# Mutating a nanobody against a TfoX C-terminal domain protein

The surface this nanobody covers is made mostly of helices, with a few loops alongside, and it mixes charged side chains with hydrophobic ones. It belongs to a TfoX C-terminal domain-containing protein from Bacilli.

The target, possibly one domain of the full protein: MKISQMKNLGEVNEAKLNQVGIMNSESLIRLGTEQAFLKVRDLVDDGACMNFLLALEGAIQDVPKKEITSERKTALQAFYRQVCSEK

The starting nanobody: QVQLQESGGGLVQPGGSLRLSCAASGSTFSINPMGWYRQVPGKERELVATITRTGRTEFADSARGRFTISRGNAKNTVYLQMNNLKPEDTAVYYCWSLSTLYYSTETWGQGTQVTVSS

Predicted starting complex, target first:
């Protein structure tokens, strides 16, 4: 399906993902949350934030961002801090 | 980690039906979505169908309308019902899943052969 038809993702997010070659839900899901976030941050939007990271995860899981487990959110927060400190 | 085991492949005549099953074992609580890909020799694996724990499905155009996908109790088993099979459906079918325990990580089964021939 189109990226903008996924939960948590709208047309602005779709446009950014499309710019890095992620054109549909299958491609996003196969690449995974962390690598999709890195591609967009590194190539399109160096201000990509934690909220975008959670939006990607919720889209892949088909749940609202608030329903992502605390264990997974903790892992994503650690990832975010690591990659943002490297820039 | 997560292991995927497929079953239900075989030889079937055109127009026939098969049901594939995939069981996940190991650290399965973080698996979402699950699904099926297939591969013809000399080609890349291609999507057949996926399903999330919430029941949202996606199908390749070639499968839409002929195949259905469902997810069993506890959501660690996935089934692919294939109806009106055609010779071009001949392939190795792989169970696939995404795990989000640490990083988002794909897992693949060993594959099951489906052959559609008279």
């Amino acid at each position: 399906m189109k990226i903008s038809q996924m939960k948590n993702l709208g047309e602005v997010n779709e446009a950014k993902l499309n710019q890095v070659g992620i054109m549909n839900s299958e491609s996003l899901i196969r690449l995974g949350t962390e690598q999709a976030f890195l591609k967009v941050r590194d190539l399109v939007d160096d201000g990509a934030c934690m909220n975008f990271l959670l939006a990607l995860e919720g889209a892949i899981q088909d749940v609202p961002k608030k329903e992502i487990t605390s264990e997974r959110k903790t892992a994503l927060q650690a990832f975010y801090r690591q990659v943002c400190s490297e820039k | 980690q997560v292991q995927l085991q497929e079953s239900g492949g075989g030889l079937v005549q055109p127009g026939g039906s098969l049901r594939l099953s995939c069981a996940a074992s190991g650290s399965t609580f973080s698996i979402n979505p699950m699904g099926w890909y297939r591969q013809v020799p000399g080609k890349e694996r291609e999507l057949v169908a996926t399903i999330t724990r919430t029941g949202r499905t996606e199908f390749a155009d070639s499968a839409r309308g002929r195949f259905t996908i469902s997810r069993g109790n506890a959501k660690n088993t996935v089934y692919l019902q294939m109806n009106n099979l055609k010779p071009e459906d001949t392939a190795v079918y792989y169970c696939w899943s995404l795990s989000t325990l640490y990083y988002s990580t794909e897992t693949w089964g060993q594959g099951t052969q489906v052959t559609v021939s008279s």

All structures and outcomes here are computed, so each change in binding is a prediction rather than a measurement. Numbering runs sequentially along each chain. Every mutation is in the binder, whose variable loops are CDR1, CDR2 and CDR3. Each mutant is built from and compared with the running best, initially the starting nanobody.

## T to S at position 100

Q: What does T to S at position 100, in CDR3, do?

A: The mutant ranks about the same and is not kept. Serine lacks threonine's methyl group but still rests against target R72, and a new backbone hydrogen bond to that arginine brings no evident benefit.

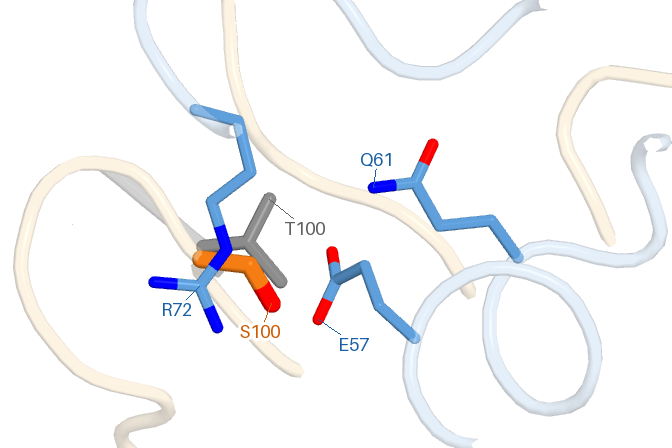
T to S at position 100, with the old side chain gray, the new one orange, and target E57, Q61 and R72 blue. In every panel, a dashed line is a polar contact in that particular model; the discussion ignores those that don't recur across predictions.

## E to Y at position 58

Q: How does E to Y at position 58, in CDR2, fare?

A: It ranks far worse. The glutamate touches target M1 and hydrogen bonds to target S25. With tyrosine, the binder cannot be placed reliably, perhaps because the ring cannot reproduce that bond's geometry.

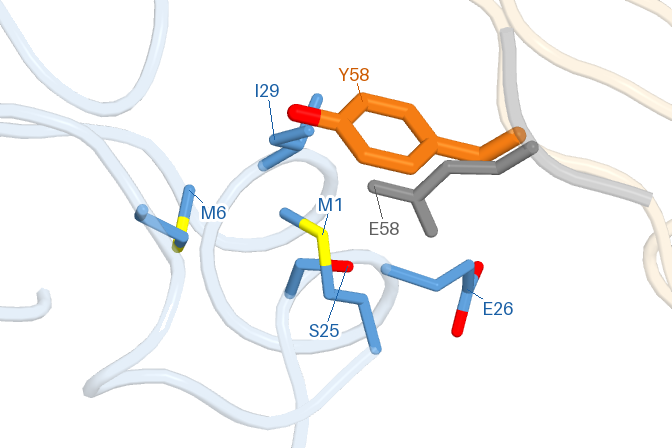
E to Y at position 58, beside target M1, S25 and E26.

## E to M at position 106

Q: What follows from E to M at position 106, in CDR3?

A: A much weaker binder is expected. The glutamate forms a salt bridge with target R30. Neutral methionine cannot supply that pairing, which may be part of why the modelled complex becomes uncertain.

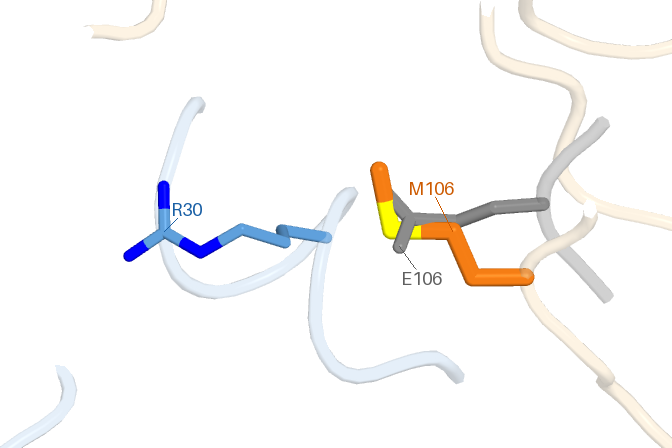
E to M at position 106, with target R30.

## R to L at position 56

Q: Does R to L at position 56, in CDR2, matter?

A: The ranking is essentially unchanged, and arginine stays. Leucine gives up a contact with target M1 and a salt bridge to target D62, though it still touches D62. This salt bridge appears dispensable.

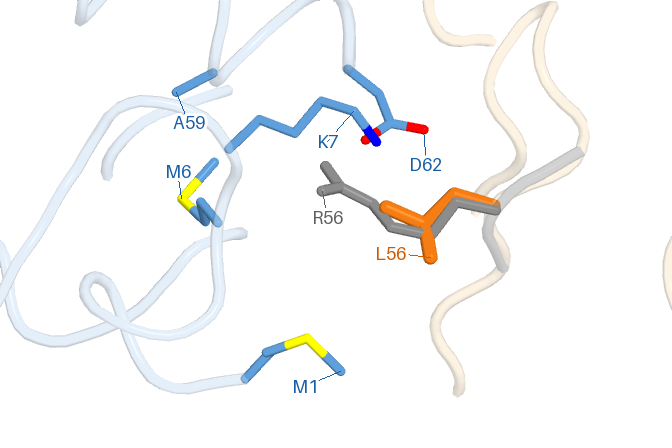
R to L at position 56, near target M1, K7 and D62.

## R to N at position 56, E to R at position 58

Q: What if R to N at position 56 accompanies E to R at position 58?

A: The pair ranks far worse. The original residues reach target M1, S25 and D62, while the mutant has no dependable placement. Earlier results cast suspicion on the charge reversal at 58, but neither mutation is tested alone.

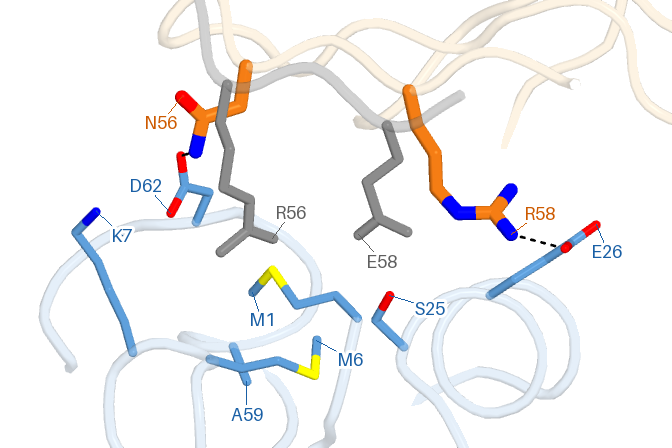
R to N at position 56 and E to R at position 58, with target M1, S25 and D62.

## R to I at position 56, Y to E at position 103

Q: How about R to I at position 56 with Y to E at position 103?

A: This mutant is expected to bind much more weakly, and its placement is unclear. Besides removing the salt bridge to target D62, it loses a CDR3 ring lying against target E34 and F79. The new glutamate might repel E34, though the two effects cannot be separated.

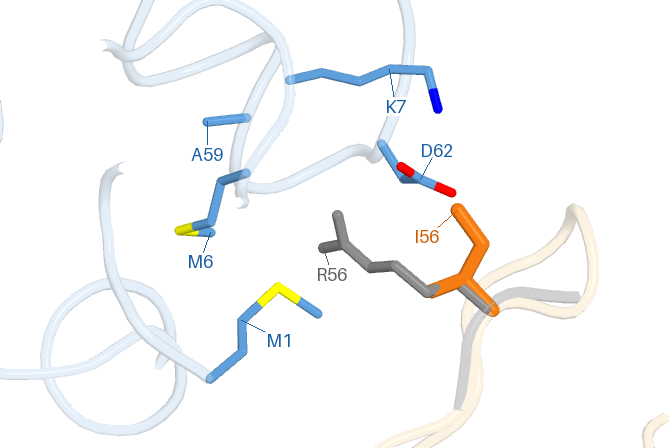
R to I at position 56, overlaid on the earlier design's pose, near target M1 and D62.

## L to V at position 98

Q: What comes of L to V at position 98, in CDR3?

A: It ranks worse. Leucine grazes target I29 and I60, whereas the shorter valine brushes only I29. Binder T52 gains a hydrogen bond to target D62, but the lost hydrophobic coverage may count for more.

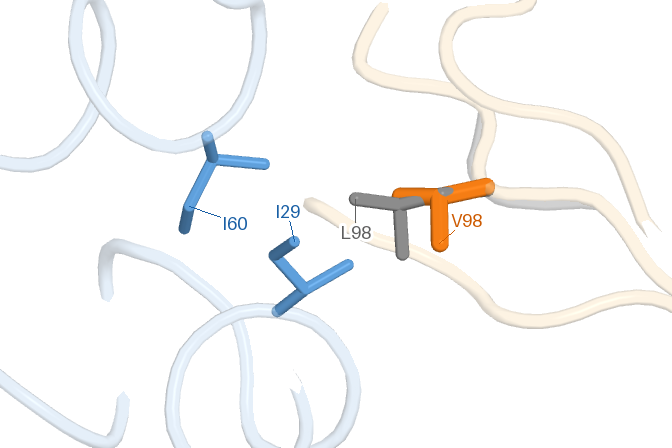
L to V at position 98, with target I29 and I60.

## S to L at position 104

Q: Where does S to L at position 104, in CDR3, land?

A: It ranks far worse. Serine sits against target G32 and hydrogen bonds to target E34 and R72. Leucine adds bulk and has no hydroxyl, either of which could explain why no convincing complex emerges.

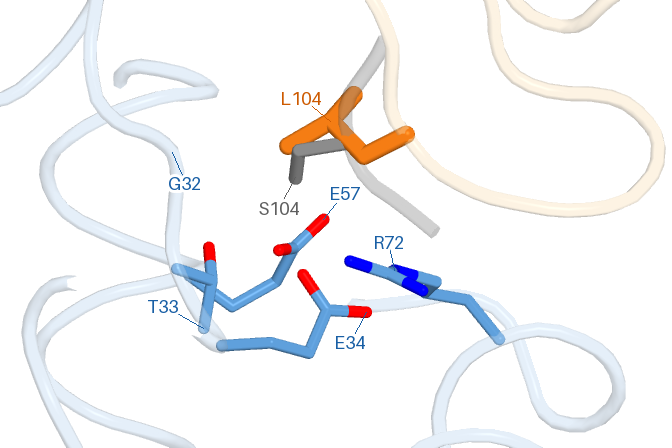
S to L at position 104, overlaid on the earlier design's pose, with target G32, E34 and R72.

## S to Y at position 104

Q: And S to Y at position 104?

A: This too is expected to be a much weaker binder, with no settled fit. Tyrosine has a hydroxyl, but at the end of a large ring, probably too far out to replace serine's bonds to target E34 and R72.

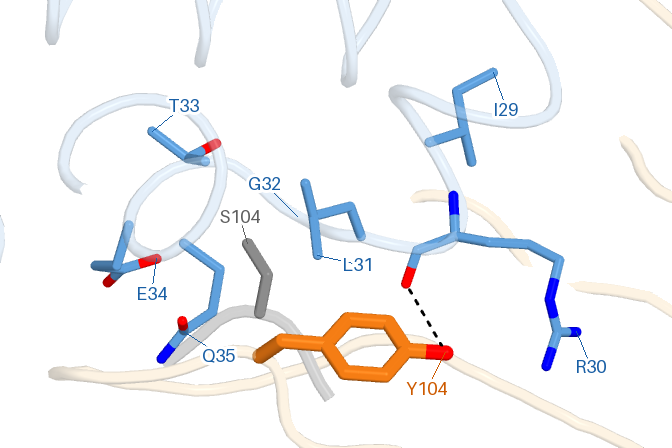
S to Y at position 104, beside target G32, T33 and E34.

## Y to L at position 103

Q: What is the effect of Y to L at position 103?

A: The mutant ranks far worse, and its contacts cannot be assigned. Tyrosine's flat ring meets target E34 and F79, and the result with branched leucine suggests that being hydrophobic is not enough here.

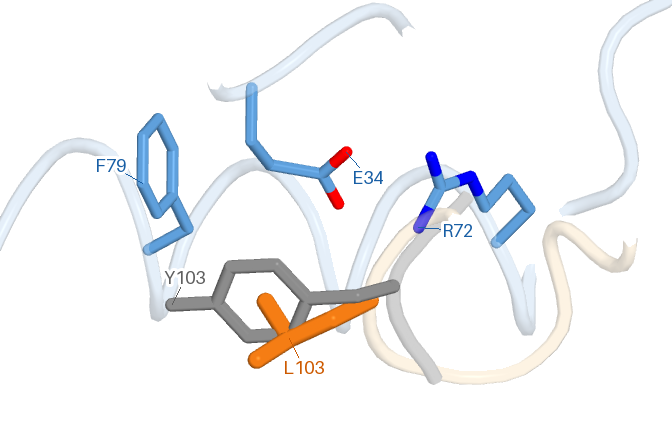
Y to L at position 103, with target E34, R72 and F79.

## R to S at position 56, S to A at position 104

Q: How do R to S at position 56 and S to A at position 104 fare together?

A: They rank far worse, leaving the binding mode uncertain. Serine cannot form a salt bridge with target D62, and alanine offers no hydroxyl to target E34 or R72. Since position 56 tolerates leucine, the hydroxyl seems the costlier loss, although this pair cannot prove it.

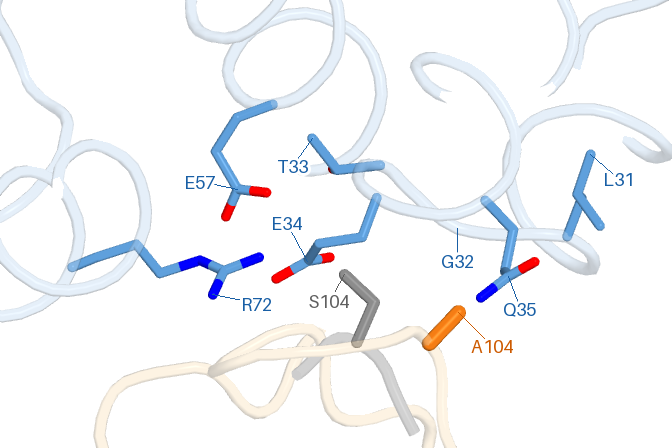
S to A at position 104, among target G32, E34 and R72.

## E to D at position 58

Q: Does E to D at position 58 change anything?

A: Yes, it ranks far worse. Aspartate keeps the charge but is one carbon shorter, so it only skims target M1 and S25, without the hydrogen bond to S25. Reach appears to matter here.

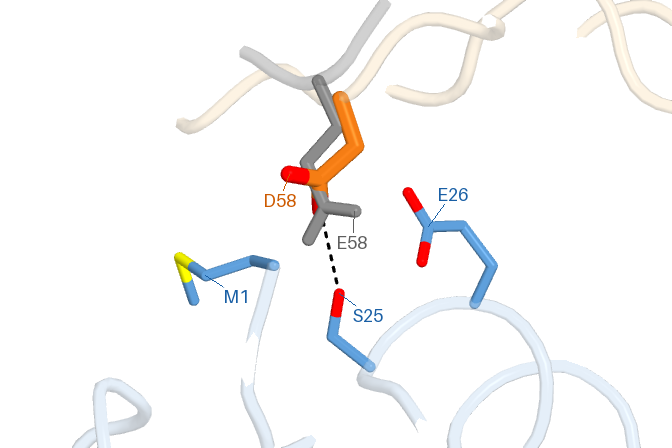
E to D at position 58, with target M1, S25 and E26.

## N to G at position 32

Q: What happens with N to G at position 32, in CDR1?

A: It ranks better and becomes the running best. Asparagine touches target Q61 and hydrogen bonds to its backbone, while glycine makes no lasting contact. These contacts do not explain the gain; glycine's flexibility might let the loop settle differently.

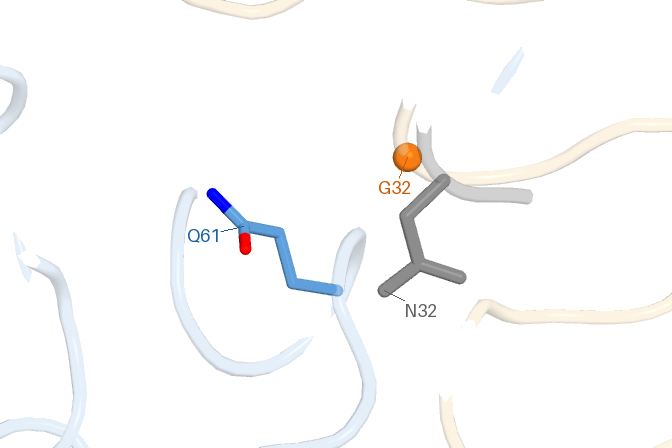
N to G at position 32, beside target Q61.

## T to V at position 52, S to T at position 104

Q: What about T to V at position 52 plus S to T at position 104?

A: Much weaker binding is predicted, with no trustworthy placement. In the running best, CDR2's T52 touches target D62, and binder S104 now also bonds to the backbone of target T33. An extra methyl at 104 could crowd that network, but the valine may contribute too.

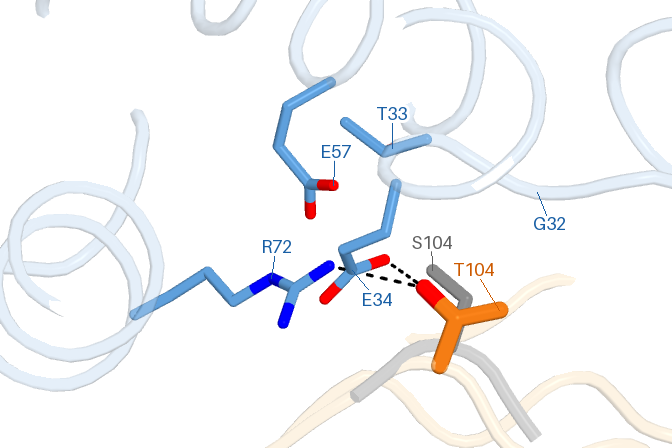
S to T at position 104, with target T33, E34 and R72.

## Y to P at position 103

Q: How does Y to P at position 103 compare?

A: It ranks far worse, and the complex is poorly defined. Tyrosine now hydrogen bonds to target Q35 as well as touching E34 and F79. Proline removes the aromatic ring and hydroxyl, and may also distort the backbone beside binder S104.

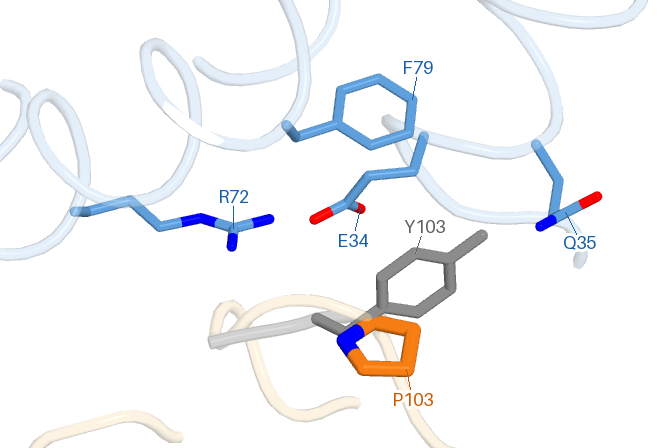
Y to P at position 103, near target E34, Q35 and F79.

## T to S at position 100, with G32 present

Q: What does T to S at position 100 do once the binder carries G32?

A: This time a stronger binder is expected, and the mutation joins the running best. Serine keeps threonine's contact with target R72 and the hydrogen bond it now makes to target Q61. Backbone bonding to R72 moves from binder positions 100 and 102 to L101, and binder Y37 gains contact with target E26. A mutation's value apparently depends on the surrounding sequence.

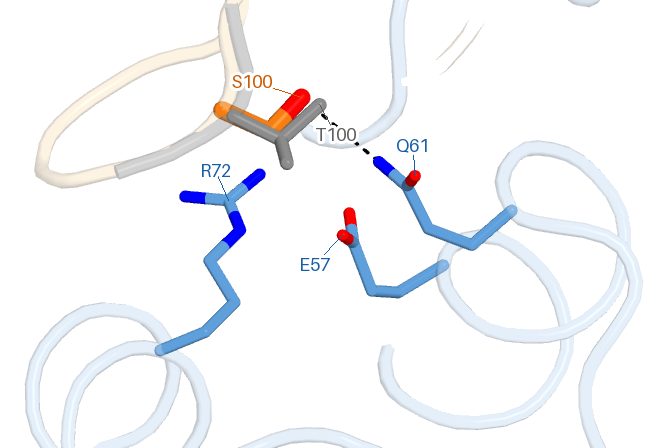
T to S at position 100, with target E57, Q61 and R72.

## P to F at position 33

Q: What results from P to F at position 33, in CDR1?

A: The mutant ranks far worse and finds no reliable fit. Compact proline nestles against target I29 and I60. Phenylalanine is also hydrophobic, but it may be too large, or the loop may need proline's rigidity.

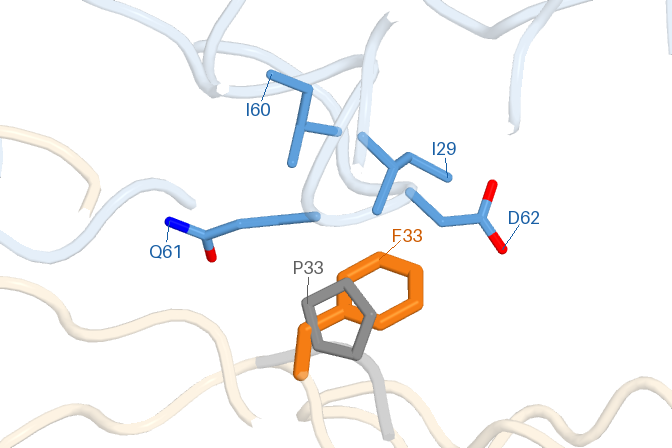
P to F at position 33, beside target I29 and I60.

## F to S at position 29, T to Y at position 52

Q: How does F to S at position 29 fare with T to Y at position 52?

A: The pair ranks better, and both enter the running best. Position 29, in CDR1, has no persistent target contact either way. Tyrosine keeps threonine's contact with target D62 and extends to target I60, while binder P33 and L98 lose contact with target I29. Covering I60 plausibly helps, but neither mutation can be credited alone.

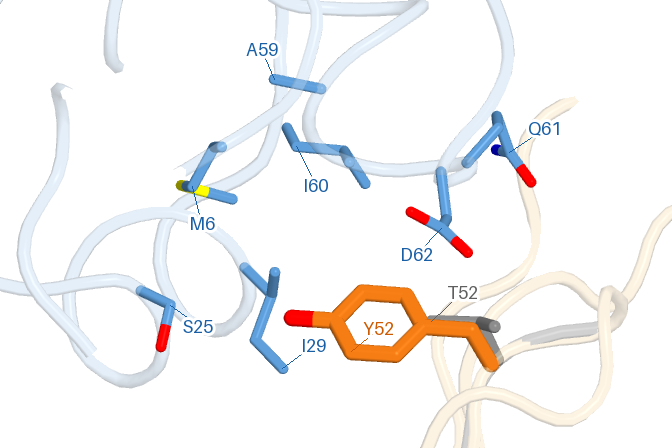
T to Y at position 52, with target I29, I60 and D62.

## E to R at position 106

Q: What does E to R at position 106 bring?

A: It ranks worse, so glutamate stays. The salt bridge with target R30 becomes a contact between like charges. Binder Y37, W96 and W108 all lose touch with R30, which seems to outweigh new contacts from binder P33 and Y52 to target I29. The contacts do not explain why methionine's earlier penalty is larger.

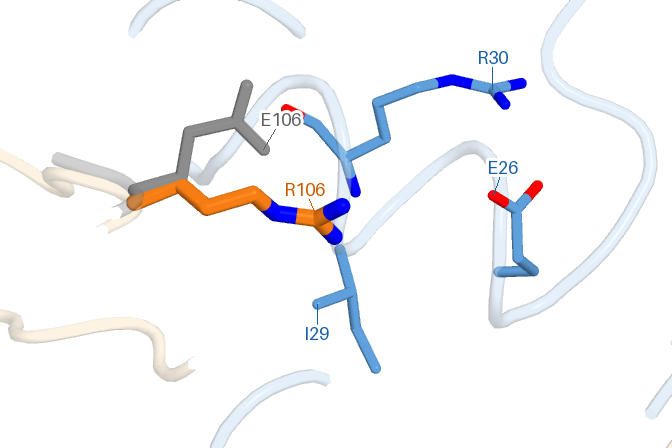
E to R at position 106, near target E26, I29 and R30.

## What this target wants from a binder

The overall best carries F to S at position 29, N to G at position 32, T to Y at position 52 and T to S at position 100. It ranks far better than the start, with a confidently predicted interface.

Its sequence: QVQLQESGGGLVQPGGSLRLSCAASGSTSSIGPMGWYRQVPGKERELVATIYRTGRTEFADSARGRFTISRGNAKNTVYLQMNNLKPEDTAVYYCWSLSSLYYSTETWGQGTQVTVSS

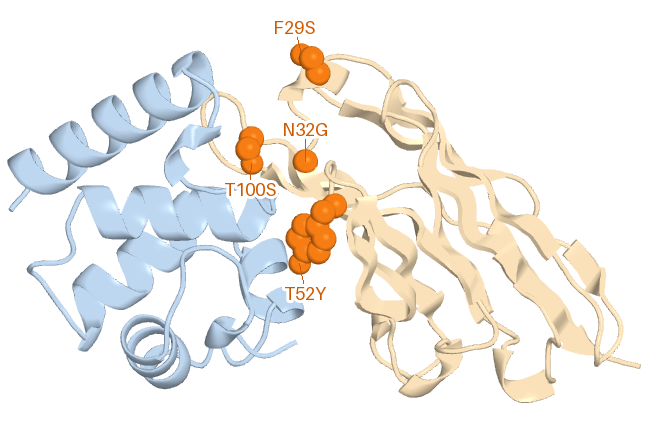
The final complex, with the target pale blue, the binder pale orange and side chains that differ from the start as orange spheres.

The predictions favor a small hydroxyl side chain at binder position 104, where serine bonds to target T33, E34 and R72, and tyrosine at 103 against target E34 and F79. They also favor glutamate at 58, long enough to reach target S25, and at 106, opposite target R30. Binder W96 and framework residues Y37, L47 and W108 together cover target E26, I29 and R30, though no mutant tests them.

Near target I60, the preferred binder keeps compact P33 and the longer L98, and carries Y52, tested only alongside S29. Glycine is favored at 32, and serine at 100 once that glycine is present. Position 56 can trade its salt bridge for leucine at little predicted cost.

The predictions argue against bulk at 33 or 104, losing the aromatic ring at 103, shortening 58 or 98, and replacing either of the glutamates at 58 and 106.